Substitutions in a nanobody against a blue copper protein

The target is a blue (type 1) copper domain-containing protein from Nitrososphaerota.

Target sequence: MKQTIKENTVDIVGIESPFFSPNIINVLPRQTITFDNIDGNQHTITSVKAGTIEPDGKFDSKLLAPGKKFEITLNEKGTYEYFCAVHPPMRGKIIIS

Starting nanobody, numbered sequentially along the chain: QVQLQESGGGLVQAGGSLRLSCAASGRTSSILAMGWFRQAPGTEREFVAAIAREYGAKYYADSVKGRFTISIDKAKNTVYLQMNSLKPEDTAVYYCAALTFNSGGGAKLYWGQGTQVTVSS

Structure prediction before any mutation:
């Protein structure tokens, strides 16, 4: 059990639920959010319009290999949805509040 | 690099059915998912359904769940939308979309030109 040793970190877990851990993360504006690919597959962290597969251009990790990390910061309060473009069922949310 | 051609739209009475098709051509090996969006006049484009090409996972907007079924023929690179129990509020231009991925350029969505679906009461 290692869930509380890294603040503002989302683990990319795999192609089965929960996909991301946590699958919803709350972060203050301008704080760094880290995505850590702990799975054996390549993944992306690609922002999308809510409820869709349409990329909205707010962030895109491109291919993120096993063991690699992707970091972002977000200034505007709100909810940001994302998915893995390679594995569209893998979806998560960031809440900036 | 990906071209999409929709077909199957038309005029139908409420309660009826239509089947939309969308054939992909070009660099189809880059396609990871295909789906459908729709737009009625004066509204924003709305997600309808999508299917992951490799894994077959299906996604539906709440407004169409239980009435629409998405499927794919991977050999033909063709996605289908079976629309049953159609309602006047389903009237829209339906756009096929293909989600592609290029490791250097990231995720990109390609669009077809749209096919009109009109549901009369």
């Amino acid at each position: 059990m290692k869930q509380t040793i890294k603040e503002n970190t989302v683990d990319i877990v795999g192609i089965e639920s929960p996909f991301f851990s946590p699958n919803i993360i709350n972060v203050l504006p301008r704080q760094t959010i880290t995505f850590d690919n702990i799975d054996g597959n390549q993944h992306t962290i690609t922002s999308v319009k809510a409820g869709t597969i349409e990329p909205d251009g707010k962030f895109d990790s491109k291919l993120l290999a096993p063991g690699k990390k992707f970091e972002i910061t977000l200034n505007e309060k709100g909810t940001y949805e994302y998915f893995c473009a390679v594995h569209p069922p893998m979806r998560g949310k960031i809440i900036i509040s | 690099q990906v071209q999409l051609q929709e077909s199957g739209g038309g005029l139908v009475q409420a309660g009826g059915s239509l089947r939309l098709s969308c054939a992909a051509s070009g660099r189809t090996s880059s396609i990871l998912a295909m789906g459908w969006f729709r737009q009625a006049p004066g509204t924003e484009r709305e997600f309808v359904a999508a299917i992951a090409r490799e894994y077959g996972a299906k996604y539906y907007a709440d407004s169409v769940k239980g009435r629409f079924t998405i499927s794919i023929d991977k050999a033909k690179n063709t996605v289908y939308l079976q629309m049953n129990s159609l309602k006047p509020e389903d009237t829209a231009v339906y756009y096929c979309a293909a989600l592609t991925f290029n490791s250097g350029g990231g995720a990109k969505l390609y669009w077809g030109q749209g096919t009109q679906v009109t549901v009369s009461s």

All structures and effects on binding here are computed rather than measured, and they may be mistaken.

1. F101Q+L109F alters CDR3 of the starting nanobody, where F101 lies against target T44, K62 and L63, and L109 against target E54 and P55. The mutant is predicted to impair binding and is dropped. It yields no reliable bound structure, so we cannot tell whether the polar glutamine, the bulkier phenylalanine or both are responsible.

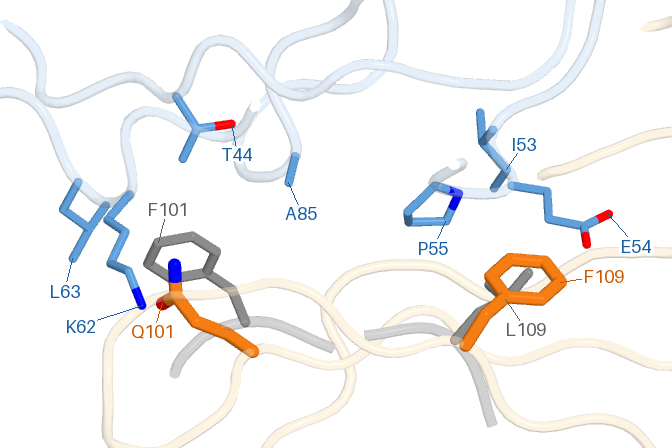
F101Q+L109F near target T44, E54, P55, K62 and L63, with old side chains in gray, new ones in orange and target residues in blue. Here and below, any dashes link polar atoms that lie close in one sampled model; the description keeps to bonds found in a majority of the models.

2. L99E replaces a CDR3 leucine that rests on target F83 and A85. This is predicted to impair binding, and the starting design remains the current lead. The model finds no convincing placement for the mutant. A carboxylate on this nonpolar patch would probably give up its water with little in return.

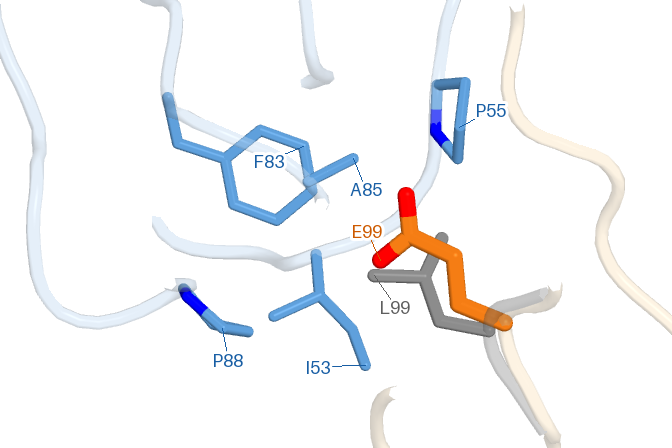
L99E overlaid on the earlier design's pose, near target F83 and A85.

3. G106Y adds an aromatic side chain in CDR3, where the glycine only grazes target D60 and K62. Predicted binding improves greatly, and the mutant becomes the current lead. Y106 lies against both residues, while nanobody F101 trades target K62 for V86 and nanobody L32 reaches target A85. The ring likely covers surface that glycine left open, including the aliphatic stem of the lysine.

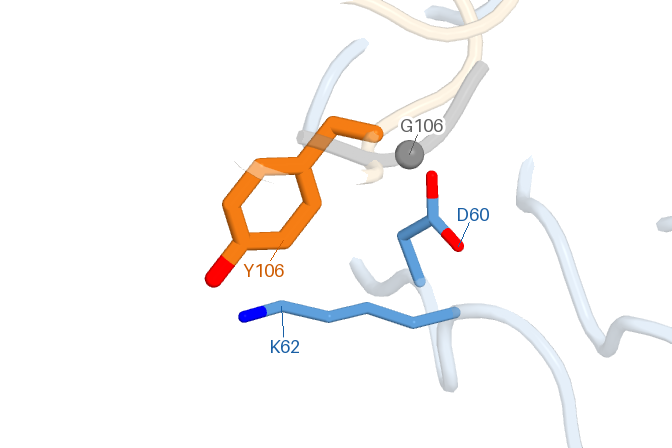
G106Y beside target D60 and K62.

4. L109T shortens the leucine that, in the current lead, contacts target I53 and E54. The substitution is predicted to impair binding severely and is discarded. With no trustworthy pose to inspect, I can only suggest that a polar side chain branched close to the backbone suits this spot poorly.

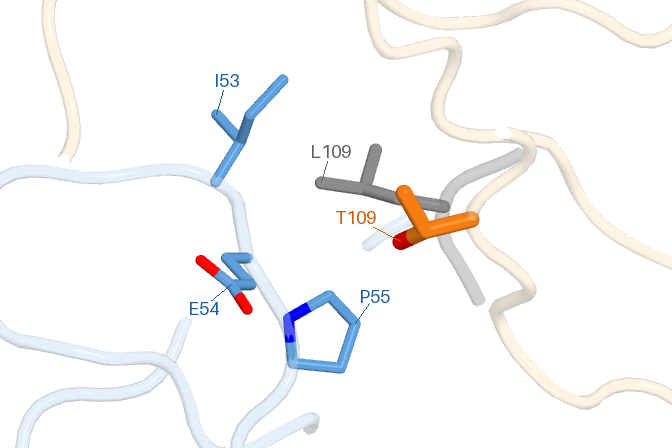
L109T near target I53, E54 and P55.

5. F101L removes the ring that touches target T44, L63 and V86. Predicted binding is essentially unchanged, so the current lead keeps F101. Leucine holds only L63, and nanobody G104 loses its backbone hydrogen bond to target K62, but nanobody L32 picks up V86. A smaller hydrophobe seems sufficient here, perhaps helped by adjustments nearby.

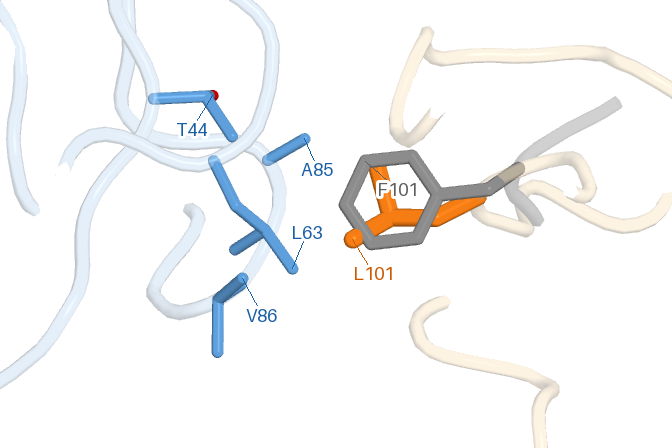
F101L among target T44, L63, A85 and V86.

6. A33S adds a hydroxyl to a CDR1 alanine that just brushes target P88. It is predicted to improve binding and joins G106Y in the current lead. The serine makes only glancing contact with target I53, A85 and P88. Elsewhere, nanobody F37 gains target E54 and nanobody L109 gains target P55, while nanobody F101 leaves target V86. The local contacts do not explain the gain, which may reflect a subtle reseating of the nanobody.

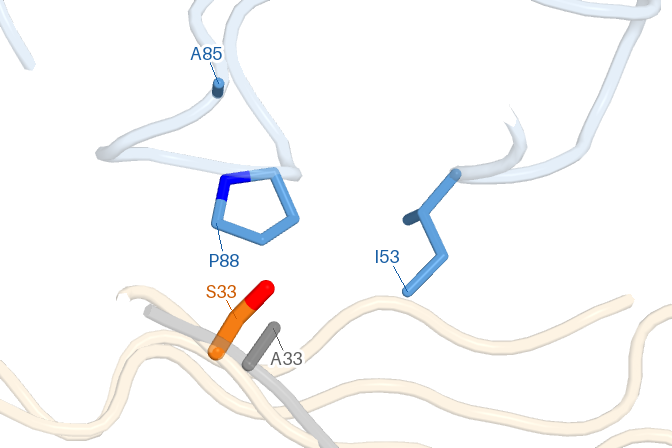
A33S near target I53, A85 and P88.

7. A107V+L109T changes an alanine whose backbone hydrogen-bonds to target D60, and the leucine now lying across target I53, E54 and P55. The pair is predicted to impair binding and is set aside. V107 keeps the backbone bond and adds contacts with target T46, P55 and A85, and nanobody S33 bonds to the backbone of A85. T109, however, scarcely reaches P55. Given mutant 4, threonine is the likelier liability.

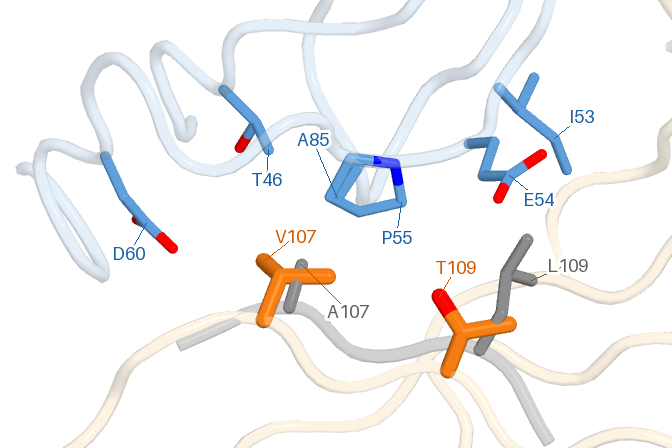
A107V+L109T with target T46, I53, E54, P55, D60 and A85.

8. L109T now comes alone, on the same current lead, again replacing the leucine over target I53, E54 and P55. The prediction is that it strongly impairs binding, and L109 stays. Threonine touches I53 and hydrogen-bonds to its backbone, but nanobody F37 loses target E54, and nanobody Y59 loses target P88 and its hydrogen bond to R91. The new bond apparently cannot offset these wider losses. Mutant 7 suffers less, which suggests that V107 partly compensates.

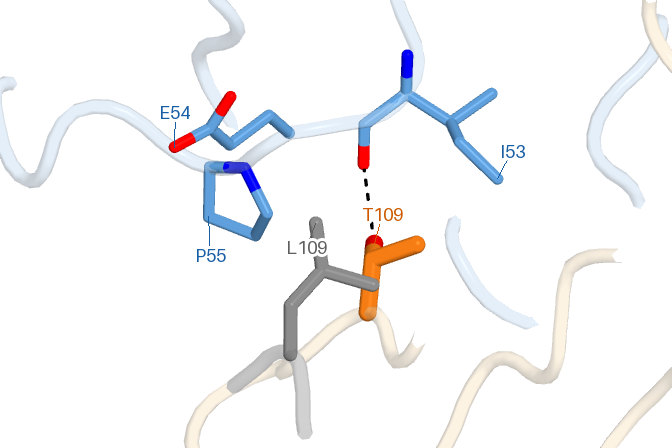
L109T beside target I53, E54 and P55.

9. A57M+A107V enlarges the CDR2 alanine that touches target P89 and the CDR3 alanine bonded through its backbone to target D60. Together they are predicted to improve binding, and both enter the current lead. M57 spans target I15, H87 and P89, while V107 adds target T46 and A85 without losing the D60 bond. Nanobody S33 hydrogen-bonds to the backbone of target A85, and nanobody E54 to target H87. Both larger side chains plausibly fill space that alanine left empty, though their shares cannot be separated.

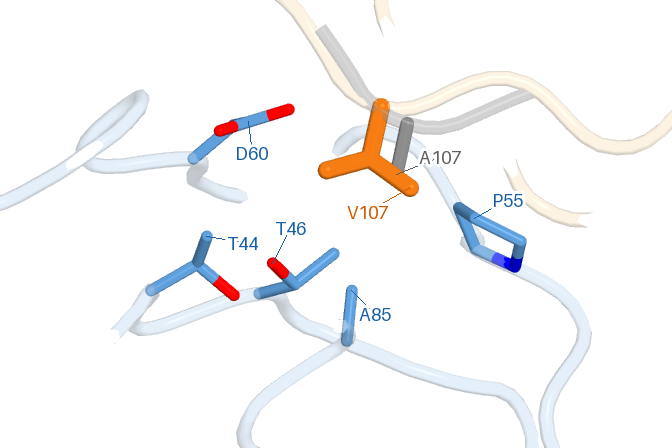
A107V near target T44, T46, P55, D60 and A85.

10. A52V+L99I alters a CDR2 alanine that skims target V86, H87 and P88, and the leucine now seated among target I53, P55, F83 and A85. This mutant is predicted to impair binding sharply and is not kept. V52 presses on V86, and I99 retains F83 and A85 but exchanges I53 and P55 for P88. Nanobody S33 loses P88, and framework F47 slides from target T52 and I53 to P89. Either β-branched side chain could be pushing the nanobody out of register.

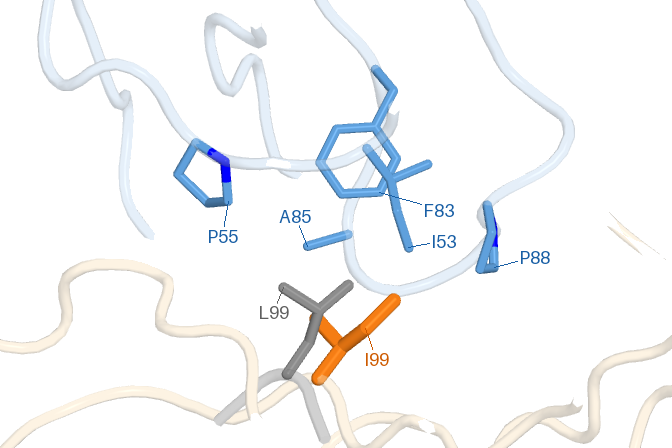
L99I among target I53, P55, F83, A85 and P88.

11. S33Y+L99Y puts tyrosines in place of the serine that bonds to the target A85 backbone and touches P88, and the leucine on target I53, P55, F83 and A85. Binding is predicted to be heavily impaired, so the current lead stands. No dependable complex emerges. Both positions face the surface around A85, which probably lacks room for the two rings, although neither is tested alone.

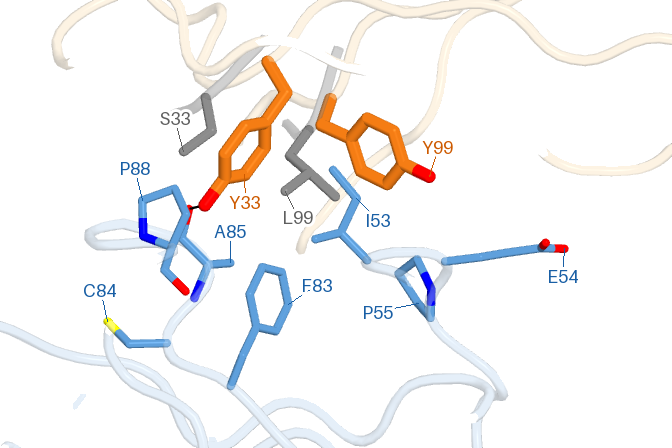
S33Y+L99Y near target I53, P55, F83, A85 and P88.

12. Y59R replaces a CDR2 tyrosine that covers target G51, P88, P89 and R91 and hydrogen-bonds to R91. It is predicted to impair binding, and Y59 is retained. Arginine bonds to the G51 backbone and still touches P89 and R91, but it loses P88 and brings its positive charge close to that of R91. Repulsion and the loss of a flat ring against the prolines are the likely costs.

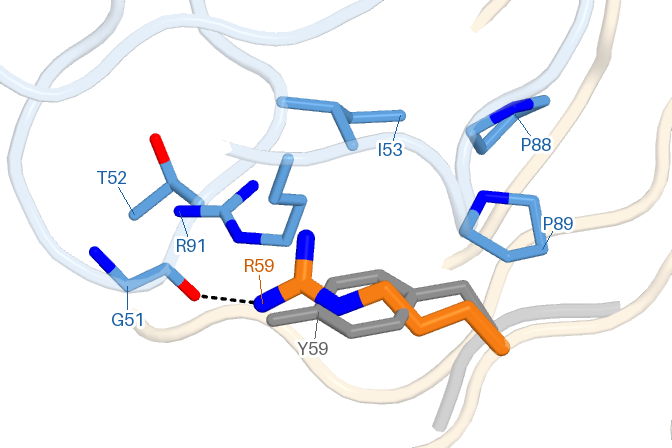
Y59R beside target G51, P88, P89 and R91.

13. F101L returns in a background where the phenylalanine touches target T44 and L63. The predicted effect on binding is negligible, and the substitution is not adopted. Leucine again keeps only L63, while nanobody V107 adds contact with target D60. As in mutant 5, the ring's reach to T44 appears to be worth little.

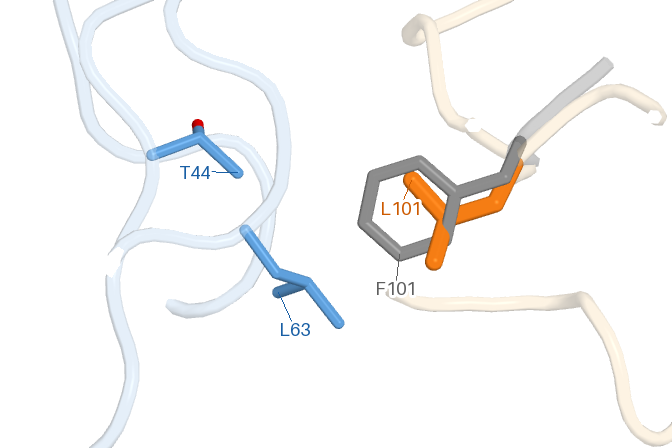
F101L beside target T44 and L63.

14. E54S+L109T changes the nanobody's own E54, in CDR2, which hydrogen-bonds to target H87, and its L109, which now touches only the target's E54. The combination is predicted to impair binding and is dropped. S54 has no lasting contact and T109 merely grazes target P55, although framework R45 forms a salt bridge with target E54. Threonine's earlier showing makes it a suspect, but the lost H87 bond may contribute too.

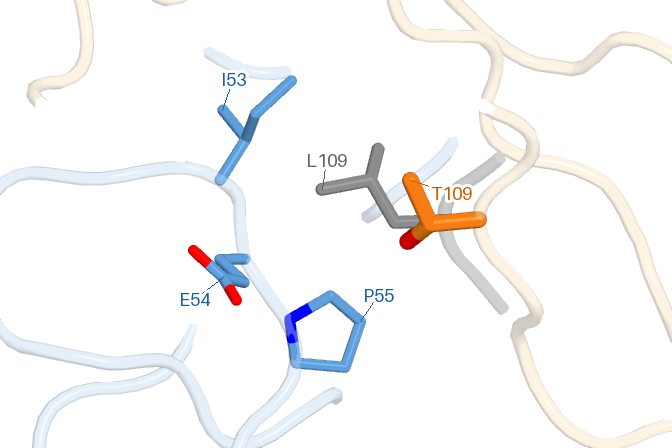
L109T near target I53, E54 and P55.

15. M57W swaps an indole for the methionine spanning target I15, H87 and P89. The model predicts that this impairs binding markedly, so M57 stays. Tryptophan touches the same residues, yet nanobody S33 loses target P88, nanobody Y55 loses target I15, and nanobody E54 no longer bonds to H87. I suspect that the rigid ring props its neighbors away from the surface, whereas methionine can bend to fit.

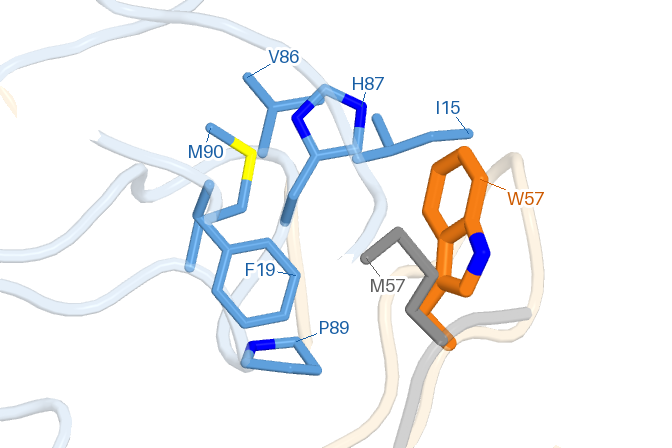
M57W among target I15, F19, H87, P89 and M90.

16. A52V+G104E alters the alanine that skims target V86, H87 and P88, and a CDR3 glycine whose backbone hydrogen-bonds to target K62. It is predicted to impair binding substantially and is discarded. E104 preserves the backbone bond, and V52 makes only faint contact with V86 and P88. As in mutant 10, nanobody S33 loses P88 and nanobody F47 loses target T52 and I53. That shared pattern points toward valine, although A52V is never isolated.

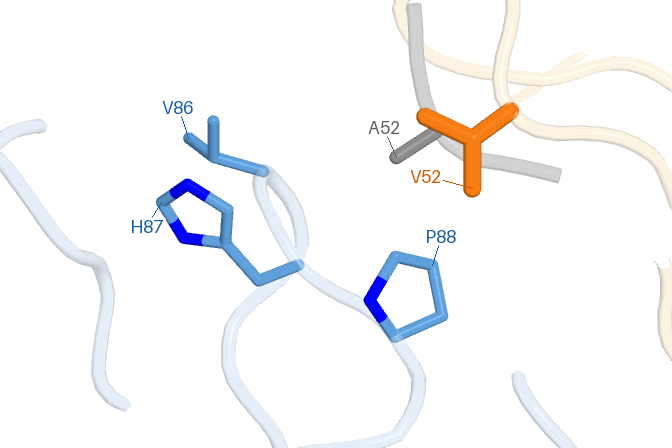
A52V near target V86, H87 and P88.

17. Y55S trims a CDR2 tyrosine that lies on target I15 and hydrogen-bonds to target N41. Binding is predicted to stay about level, and the current lead is unchanged. Serine gives up both interactions and only brushes target H87, which also loses its hydrogen bond to nanobody E54. These interactions apparently contribute little net energy, perhaps because water replaces them easily.

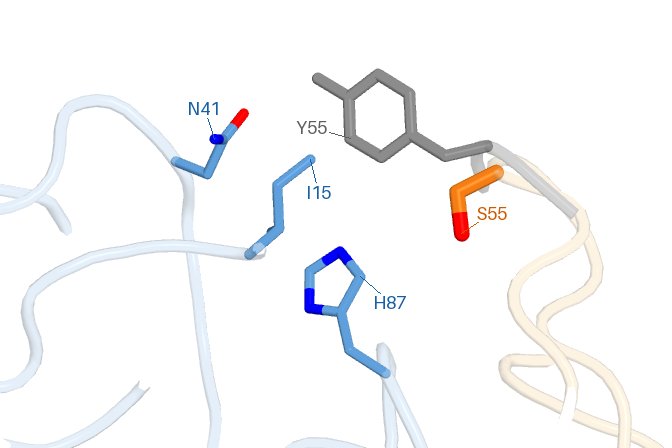
Y55S near target I15, N41 and H87.

18. G104F adds a large ring at the glycine whose backbone bonds to target K62. This makes no appreciable difference to predicted binding, and glycine is kept. The backbone bond survives and the ring finds no target contact, so it probably points away from the interface.

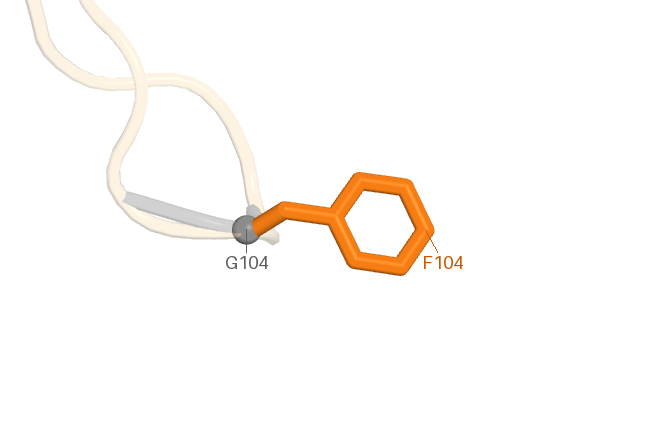
G104F, with no target residue close enough to be drawn.

19. L109A cuts back the leucine touching target E54. Predicted binding holds roughly steady, and the current lead keeps leucine. Alanine hardly reaches target P55, but nanobody V107 now contacts that proline and framework R45 forms a salt bridge with target E54. Leucine's bulk thus looks dispensable in this background. Threonine's cost may come from its branching or polarity, or may be greater before V107 is present.

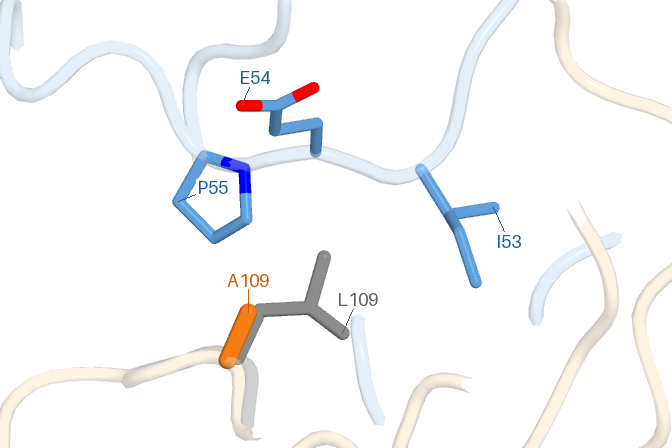
L109A near target I53, E54 and P55.

The best design is mutant 9, which carries A33S+A57M+G106Y+A107V. It has a confidently modelled interface and is predicted to bind far better than the starting nanobody.

Final sequence: QVQLQESGGGLVQAGGSLRLSCAASGRTSSILSMGWFRQAPGTEREFVAAIAREYGMKYYADSVKGRFTISIDKAKNTVYLQMNSLKPEDTAVYYCAALTFNSGGYVKLYWGQGTQVTVSS

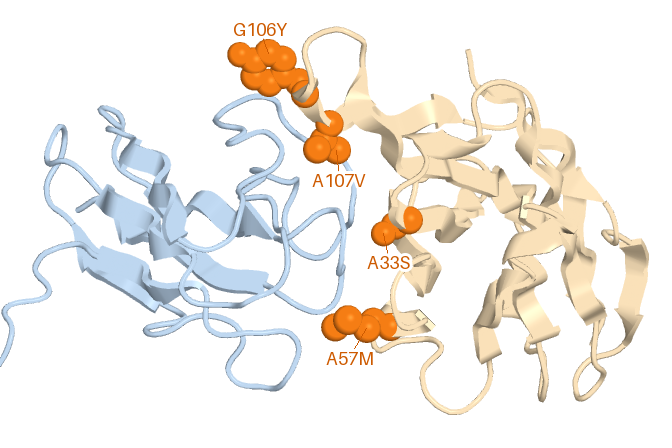
The whole final complex, with the target in pale blue, the nanobody in pale orange and side chains that differ from the start as orange spheres.

Against this target, the predictions favor close, mostly nonpolar packing over target I53, P55, F83 and A85 through P89. On the nanobody, L99 sits at the center, flanked by L32 and a small S33 that bonds to the target A85 backbone. Framework F37 and F47 cover target T52 and I53. In CDR2, the favored residues are a flexible methionine at 57, against target I15, H87 and P89, and a tyrosine at 59, against the target prolines and R91. In CDR3, the clearest single gain is tyrosine at 106, over target D60 and K62. Beside it, valine at 107 adds packing while its backbone bonds to D60.

Other nanobody positions look more forgiving: 101 accepts leucine, 55 serine, 104 phenylalanine and 109 alanine, each with no predicted gain. The predictions argue against a negative charge at 99, a positive charge at 59, tryptophan at 57 and threonine at 109. On the weaker evidence of paired substitutions, they also disfavor valine at 52 and tyrosines at 33 and 99 together. Added bulk is favored where it meets uncovered target surface and leaves the neighboring contacts seated.